User: What surface does this minibinder cover on its target, a bacterial nucleotidyltransferase?

Target: MFLLRITEALKKKKIDYALVGGYALSLHGAVRGTIDVDIVIRSSKKDYVALEKALLAFGLAPKLPVDAQQIFDFREEYIKNKNLVAWSFYNPKNPIELLDIIITHDLQKMKTEKIHFQNHEVKVASISELISMKKKSGRTQDKEDIKALESIRRKK

Starting binder, 76 residues: MSEEEKAEKEVERIMQLMAEYPINLLDPLIIELEDAYEKYADGKISGMEVMKVVEKIKKSEKFKKNNPELWEELQK

This is the structural model for those sequences.
Amino acid sequence: MFLLRITEALKKKKIDYALVGGYALSLHGAVRGTIDVDIVIRSSKKDYVALEKALLAFGLAPKLPVDAQQIFDFREEYIKNKNLVAWSFYNPKNPIELLDIIITHDLQKMKTEKIHFQNHEVKVASISELISMKKKSGRTQDKEDIKALESIRRKK
Amino acid sequence: MSEEEKAEKEVERIMQLMAEYPINLLDPLIIELEDAYEKYADGKISGMEVMKVVEKIKKSEKFKKNNPELWEELQK
């Protein structure tokens, strides 16, 4: 399972992260139909450079010809122009193994929790953070995801 | 076309379907299929071996209940 392989590799390299997106929804108990892994890290140059080094060592390749320093230094320009909301990596040997680093959010400003799954511990954005992230999009699927998250939160 | 070549084409079709349909990403059979595909892509197992996991999915009433749209597509 790519999710567990990549999150264990990040933990081993002491890369602080949180899961967002489809796997975060699923780990909280919602149904979601995407296989890509989405993460947020701290918005620091040090963490972006360390992450890139770990991902390259893991065997992933970047989708765009930009490095960690360029992504971090120019992220406001990339976000503002709507050309890039994620810094994306993939496995050249298995192109459905996709990792997106969401550059619009900062782990230091997020509430997170730890979830155990298959003898692994993974860090996940809180239900409230996931709702906040989805309210900005306004897509129909995001509205259904918000309803699911609100239902799960009420039962806690 | 060989049985293995038929299996490889079907494997590629099925992996594309997994990206298109709402699924429970944590379903044990989805995880088993993903793990089999990973080994296949690494050259460790054949496409026919991946198709054995697909046949389990096709016969699973629990999977049908949880993923009815994908399950119907897999019957074709």

Reply: It covers a largely hydrophobic patch around target Met1, Tyr23, Leu27 and Phe117, along with the target loops at Arg32 to Ile35 and Asn94 to Glu97. The binder meets this surface mainly through its second helix and the preceding loop. All structures and outcomes here are computed predictions, so real binding may differ.

User: What does mutating binder glycine 47 to alanine do?

Reply: Gly47, in the third helix, has no steady contact with the target. The variant is expected to be about as strong a binder as the start, which remains the running best. Alanine also stays clear of the target.

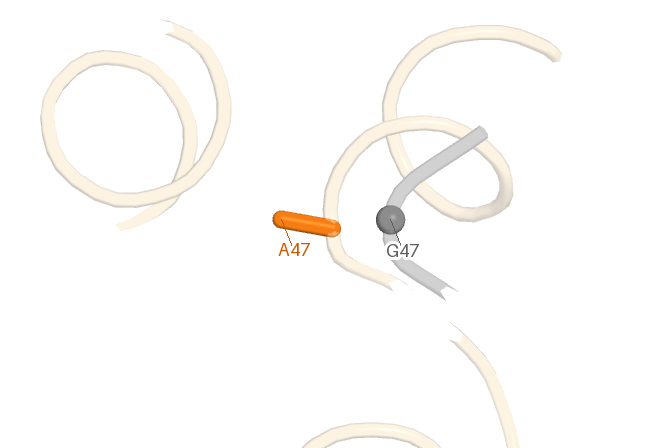
Glycine 47 to alanine, with the old residue gray and the new orange; target residues, blue in close-ups, are too distant to appear. Throughout, dashed lines are the polar contacts of just the one model drawn; the text follows the consensus of the predictions, so the two can differ.

User: What about glutamate 38 to asparagine?

Reply: Binder Glu38, in the second helix, forms a salt bridge with target Arg5 but lies near the like charge of target Glu97. Predicted binding is essentially unchanged, and the mutation is not kept. Asparagine hydrogen-bonds to target Asn94, which, with less repulsion, may offset the lost bridge.

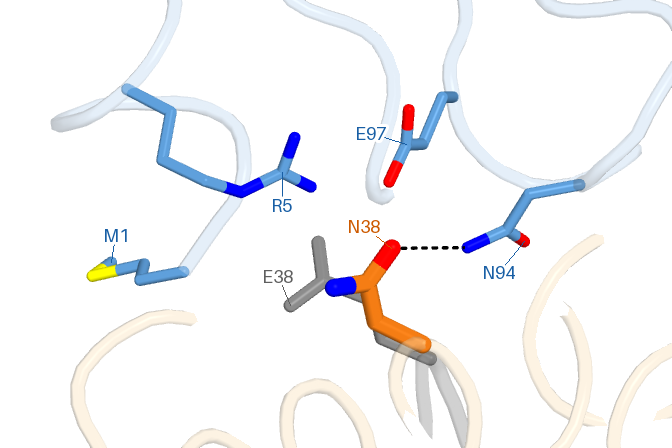
Glutamate 38 to asparagine, with target Arg5, Asn94 and Glu97.

User: And glutamate 34 to arginine?

Reply: Glu34, on the same binder helix, rests against target Met1 and hydrogen-bonds to the backbone of target Phe2. A much weaker binder is expected, so glutamate stays. The variant has no reliably predicted placement, perhaps because arginine cannot accept that hydrogen bond.

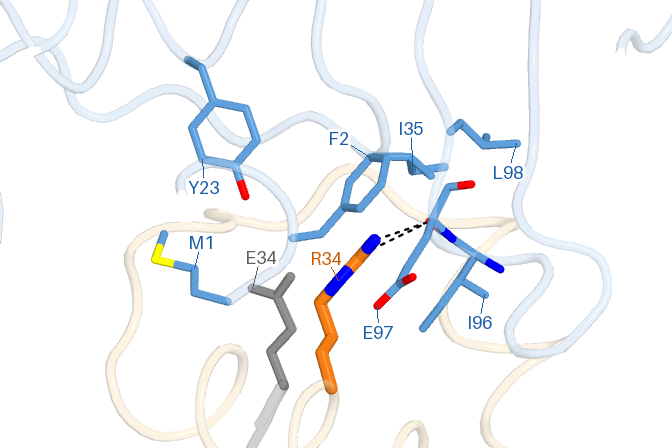
Glutamate 34 to arginine, with target Met1, Phe2 and Tyr23.

User: How does tyrosine 21 to glutamine fare with alanine 41 to glutamine?

Reply: Tyr21 in the binder's loop grazes target Gly33, while Ala41 in its second helix sits against target Asn94. This pair is expected to make a weaker binder and is dropped. The modelled complex is uncertain. Glutamine might crowd position 41, but the two effects cannot be separated.

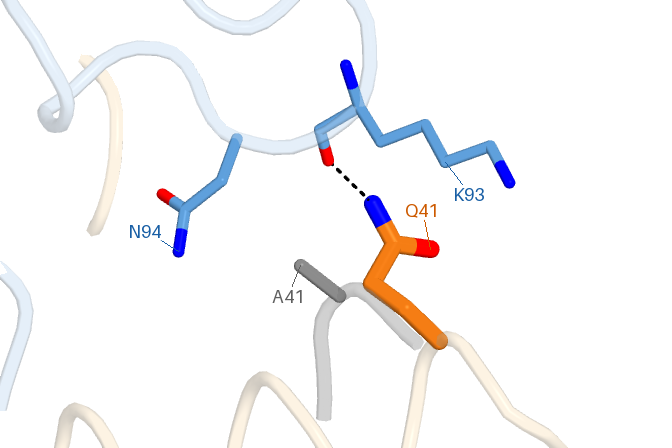
Alanine 41 to glutamine, with target Lys93 and Asn94.

User: What about tyrosine 21 to leucine?

Reply: This replaces only the ring that grazes target Gly33. The result is expected to be a stronger binder and becomes the running best. Leucine just brushes target Gly33 and Thr34, too lightly to explain the gain.

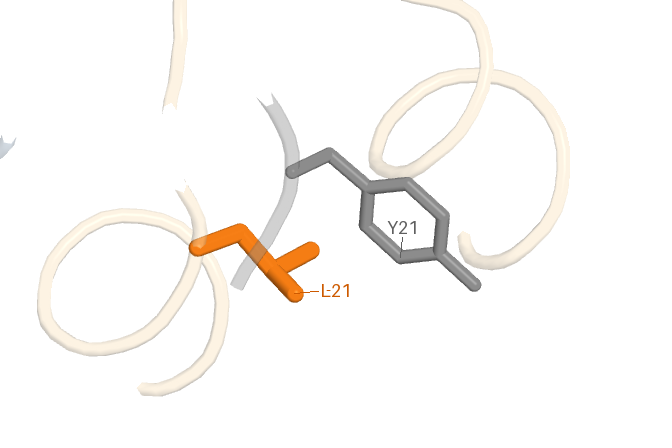
Tyrosine 21 to leucine, with no target residue near enough to draw.

User: What comes of asparagine 24 to phenylalanine plus glutamate 69 to glycine?

Reply: Binder loop residue Asn24 skims target Val31, and Glu69, in the fifth helix, forms a salt bridge with target Arg32. The prediction is a far weaker binder, so neither is kept. No dependable binding arrangement emerges. Glycine removes the charge and may loosen the helix, though the bulky phenylalanine could also be responsible.

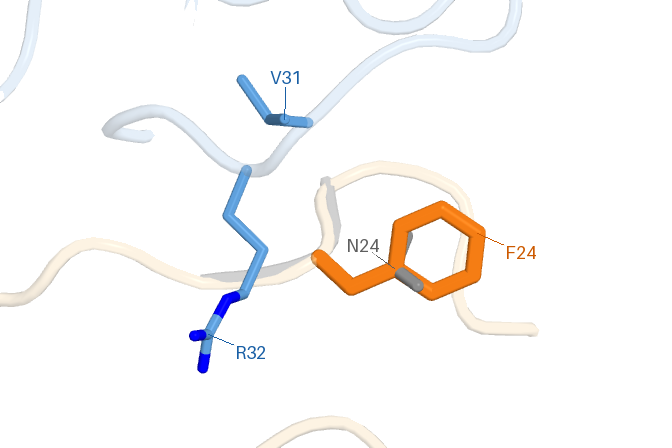
Asparagine 24 to phenylalanine, with target Val31 and Arg32.

User: And isoleucine 23 to glutamine with glutamate 34 to lysine?

Reply: Binder Ile23, in the loop, shares a backbone hydrogen bond with target Gly33, and binder Glu34 bonds to the backbone of target Phe2. This variant is expected to be a much weaker binder and is set aside. Its placement is unclear. The result fits position 34 disfavoring positive charge, although Gln23 may contribute.

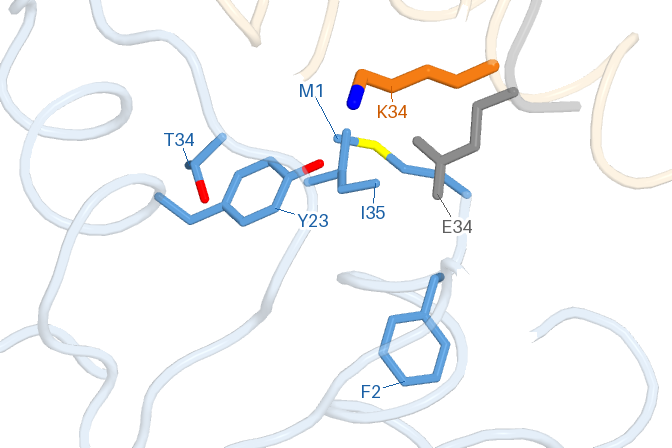
Glutamate 34 to lysine, with target Met1, Phe2 and Tyr23.

User: What does leucine 26 to isoleucine do?

Reply: Leu26, in the binder's loop, nestles among target Tyr23, Ser26, Leu27 and Phe117. With isoleucine the design is expected to be a weaker binder, so leucine stays. Contact with target Ser26 and Phe117 survives, but Tyr23 and Leu27 are lost. Branching nearer the backbone probably fills this hydrophobic site less well.

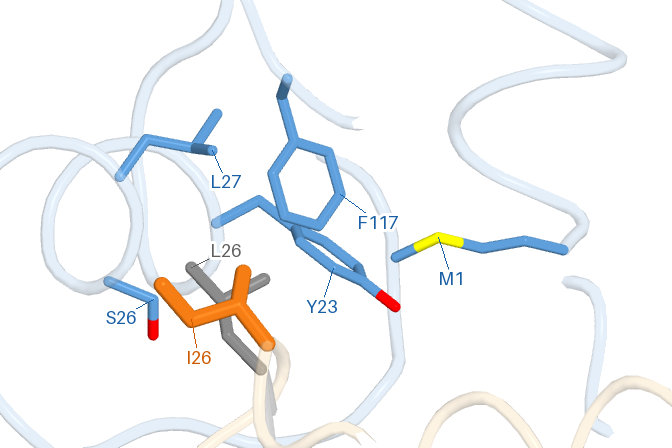
Leucine 26 to isoleucine, with target Tyr23, Ser26, Leu27 and Phe117.

User: How about a round with leucine 21 to glycine and isoleucine 23 to leucine?

Reply: Binder Leu21 brushes target Gly33 and Thr34, and binder Ile23 makes the backbone bond to Gly33. Together the mutations are expected to give a stronger binder, and both enter the running best. Gly21 has no lasting target contact, while Leu23 keeps the bond. The loop may settle more comfortably, but neither mutation can take the credit alone.

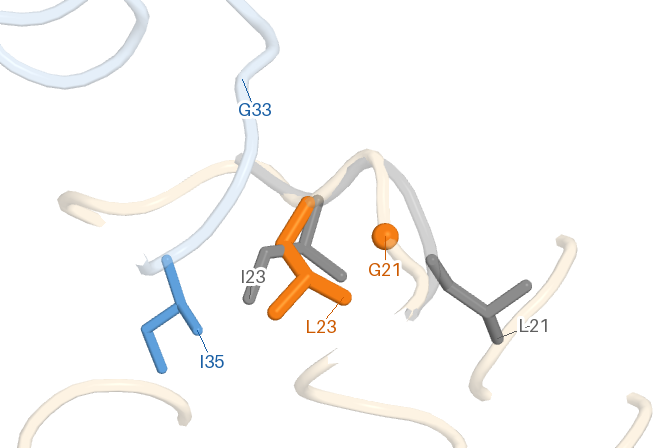
Leucine 21 to glycine and isoleucine 23 to leucine, with target Gly33 and Ile35.

User: And leucine 26 to lysine?

Reply: Binder Leu26 still lies among target Tyr23, Ser26, Leu27 and Phe117. Lysine is expected to yield a far weaker binder and is not adopted. The binder cannot be placed with confidence, plausibly because burying a charge among hydrophobic side chains is costly.

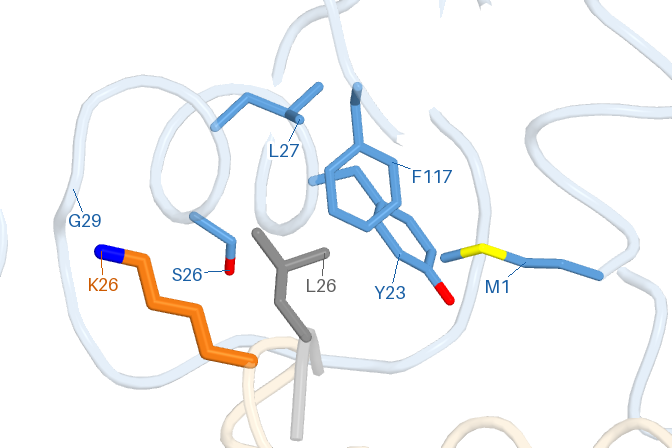
Leucine 26 to lysine, laid onto the earlier design's pose, with target Tyr23, Leu27 and Phe117.

User: What happens with proline 22 to leucine and leucine 23 to threonine?

Reply: In the binder's loop, Pro22 leans on target Arg32 and Gly33, beside the backbone bond made by binder Leu23. A weaker binder is expected, leaving the running best unchanged. Leu22 keeps those contacts and adds target Gln141, and Thr23 keeps the bond, so contacts don't explain the loss. Proline's rigidity may matter.

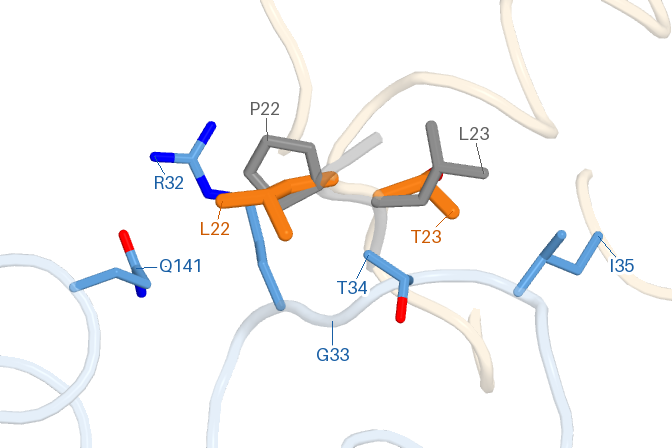
Proline 22 to leucine and leucine 23 to threonine, with target Arg32, Gly33 and Gln141.

User: What about aspartate 42 to glycine?

Reply: Asp42, in the binder's second helix, makes no persistent target contact. The variant is expected to be a comparable binder and is not carried forward. Glycine makes none either, which probably explains the indifference.

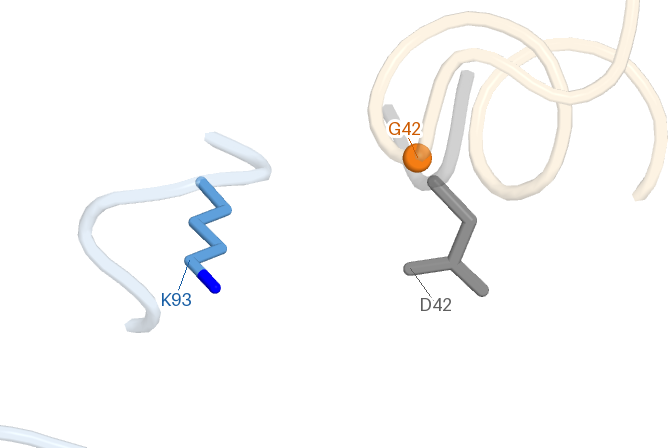
Aspartate 42 to glycine, with target Lys93.

User: And leucine 23 to phenylalanine?

Reply: Binder Leu23 pairs its backbone with target Gly33. The design is expected to be a weaker binder with phenylalanine, so leucine remains. The bond persists and the ring meets target Ile35, so the contacts offer no clear cause. An aromatic ring may be awkward for this loop to accommodate.

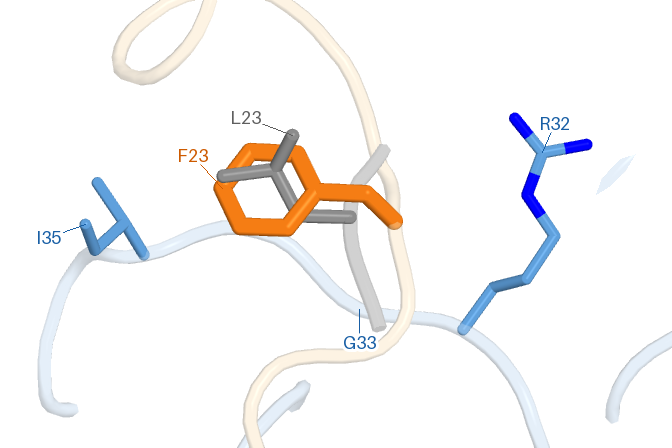
Leucine 23 to phenylalanine, with target Arg32, Gly33 and Ile35.

User: How does leucine 23 to tryptophan fare with glutamate 38 to asparagine?

Reply: Binder Leu23 bonds to target Gly33, and binder Glu38 pairs with target Arg5 near Glu97. This round is expected to produce a much weaker binder, and neither mutation stays. There is no trustworthy model of the complex. Since Asn38 alone is neutral in the starting design, tryptophan's bulk is the likelier cause.

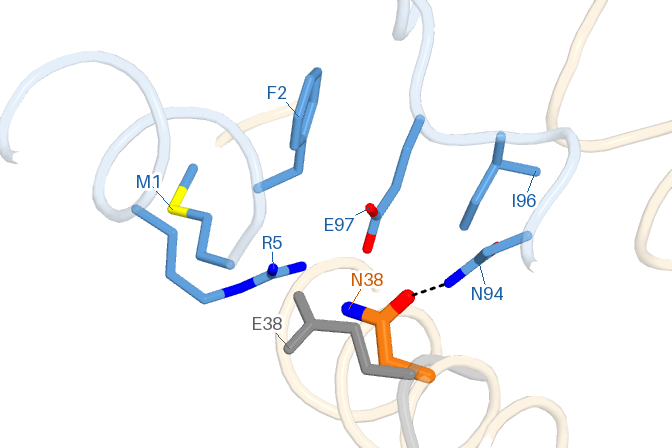
Glutamate 38 to asparagine, with target Arg5, Asn94 and Glu97.

User: What about leucine 23 to tyrosine with aspartate 35 to isoleucine?

Reply: Binder Leu23 has its bond to target Gly33, and Asp35, in the second helix, hydrogen-bonds to the backbone of target Met1. The expectation is a weaker binder, so the running best holds. Binder Tyr23 retains the backbone bond, but binder Ile35 only grazes Met1. Either the lost hydrogen bond or the aromatic ring could account for it.

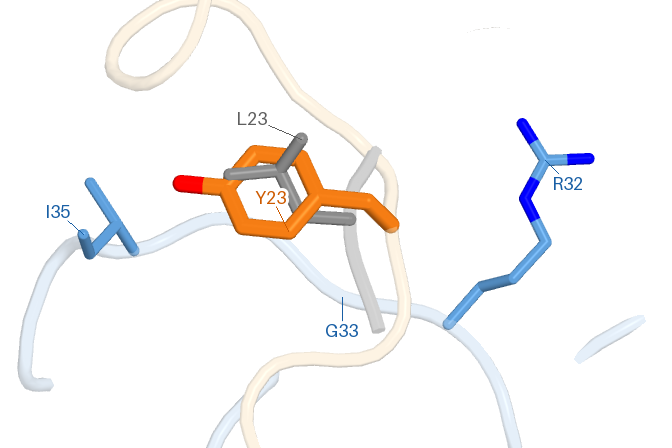
Leucine 23 to tyrosine, with target Arg32, Gly33 and Ile35.

User: And leucine 26 to valine with proline 68 to glutamine?

Reply: Binder Leu26 touches target Tyr23, Ser26, Leu27 and Phe117, while Pro68, in the fifth helix, skims target Arg32. The pair is expected to make a far weaker binder and is discarded. Valine loses target Tyr23 and Leu27, as isoleucine does, and Gln68 has no steady contact. Poorer filling of the hydrophobic site probably contributes, though losing proline may too.

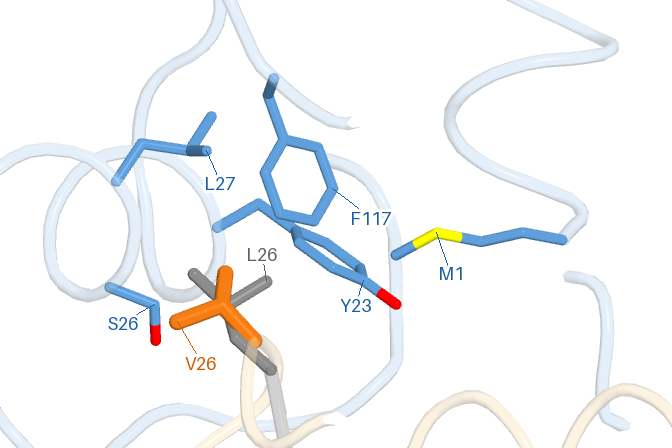
Leucine 26 to valine, with target Tyr23, Ser26, Leu27 and Phe117.

User: What do alanine 19 to lysine and glutamate 38 to arginine do?

Reply: Ala19, in the binder's first helix, lightly touches target Ile35 and Ile96, and binder Glu38 bridges to target Arg5 near Glu97. This variant is expected to be a stronger binder and becomes the running best. Lys19 lies against target Pro95 and Ile96, and Arg38 against target Arg5 despite their like charges. Added packing and relief of the repulsion from Glu97 may outweigh the lost bridge, but neither mutation is tested alone.

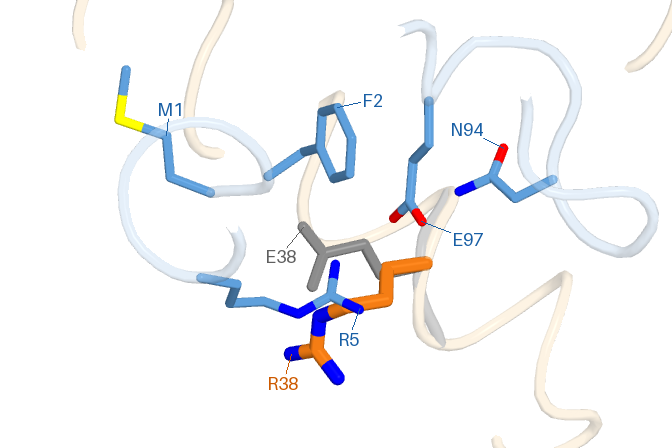
Glutamate 38 to arginine, with target Arg5, Asn94 and Glu97.

User: Which design comes out best overall?

Reply: That one, which is expected to be a much stronger binder than the start. It carries alanine 19 to lysine, tyrosine 21 to glycine, isoleucine 23 to leucine and glutamate 38 to arginine.

Its sequence: MSEEEKAEKEVERIMQLMKEGPLNLLDPLIIELEDAYRKYADGKISGMEVMKVVEKIKKSEKFKKNNPELWEELQK

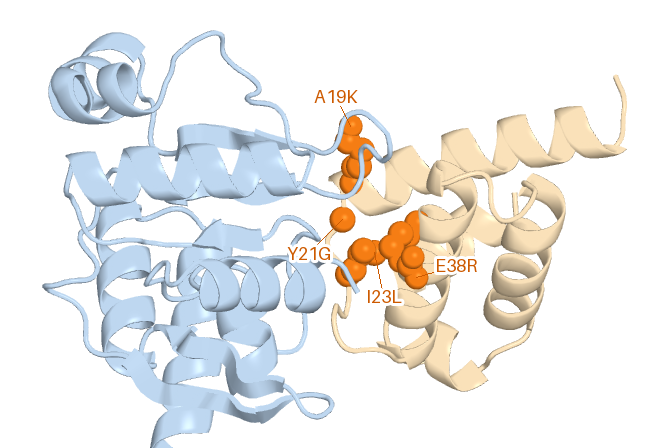
The whole final complex, with the target pale blue, the binder pale orange and side chains that differ from the start as orange spheres.

User: So what does this target want from a binder?

Reply: The predictions favor a closely fitting hydrophobic loop. Binder position 26 prefers leucine, which reaches target Tyr23, Leu27 and Phe117. Leucine also suits position 23, bonding through its backbone to target Gly33 and resting on target Ile35, in a loop with Gly21 and Pro22. Binder Met15, Met18, Leu25, Ile31 and Tyr37 add hydrophobic contacts, though no round tests them.

On the helices, the predictions favor binder Glu34 for its hydrogen bond to the target's N-terminal backbone, and the long side chains of Lys19 and Arg38 as a pair. Keeping binder Asp35, Ala41 and Glu69 looks prudent, although that evidence comes only from paired mutations. The choices to avoid in the binder are lysine or beta-branched side chains at 26, positive charge at 34 and aromatic rings at 23.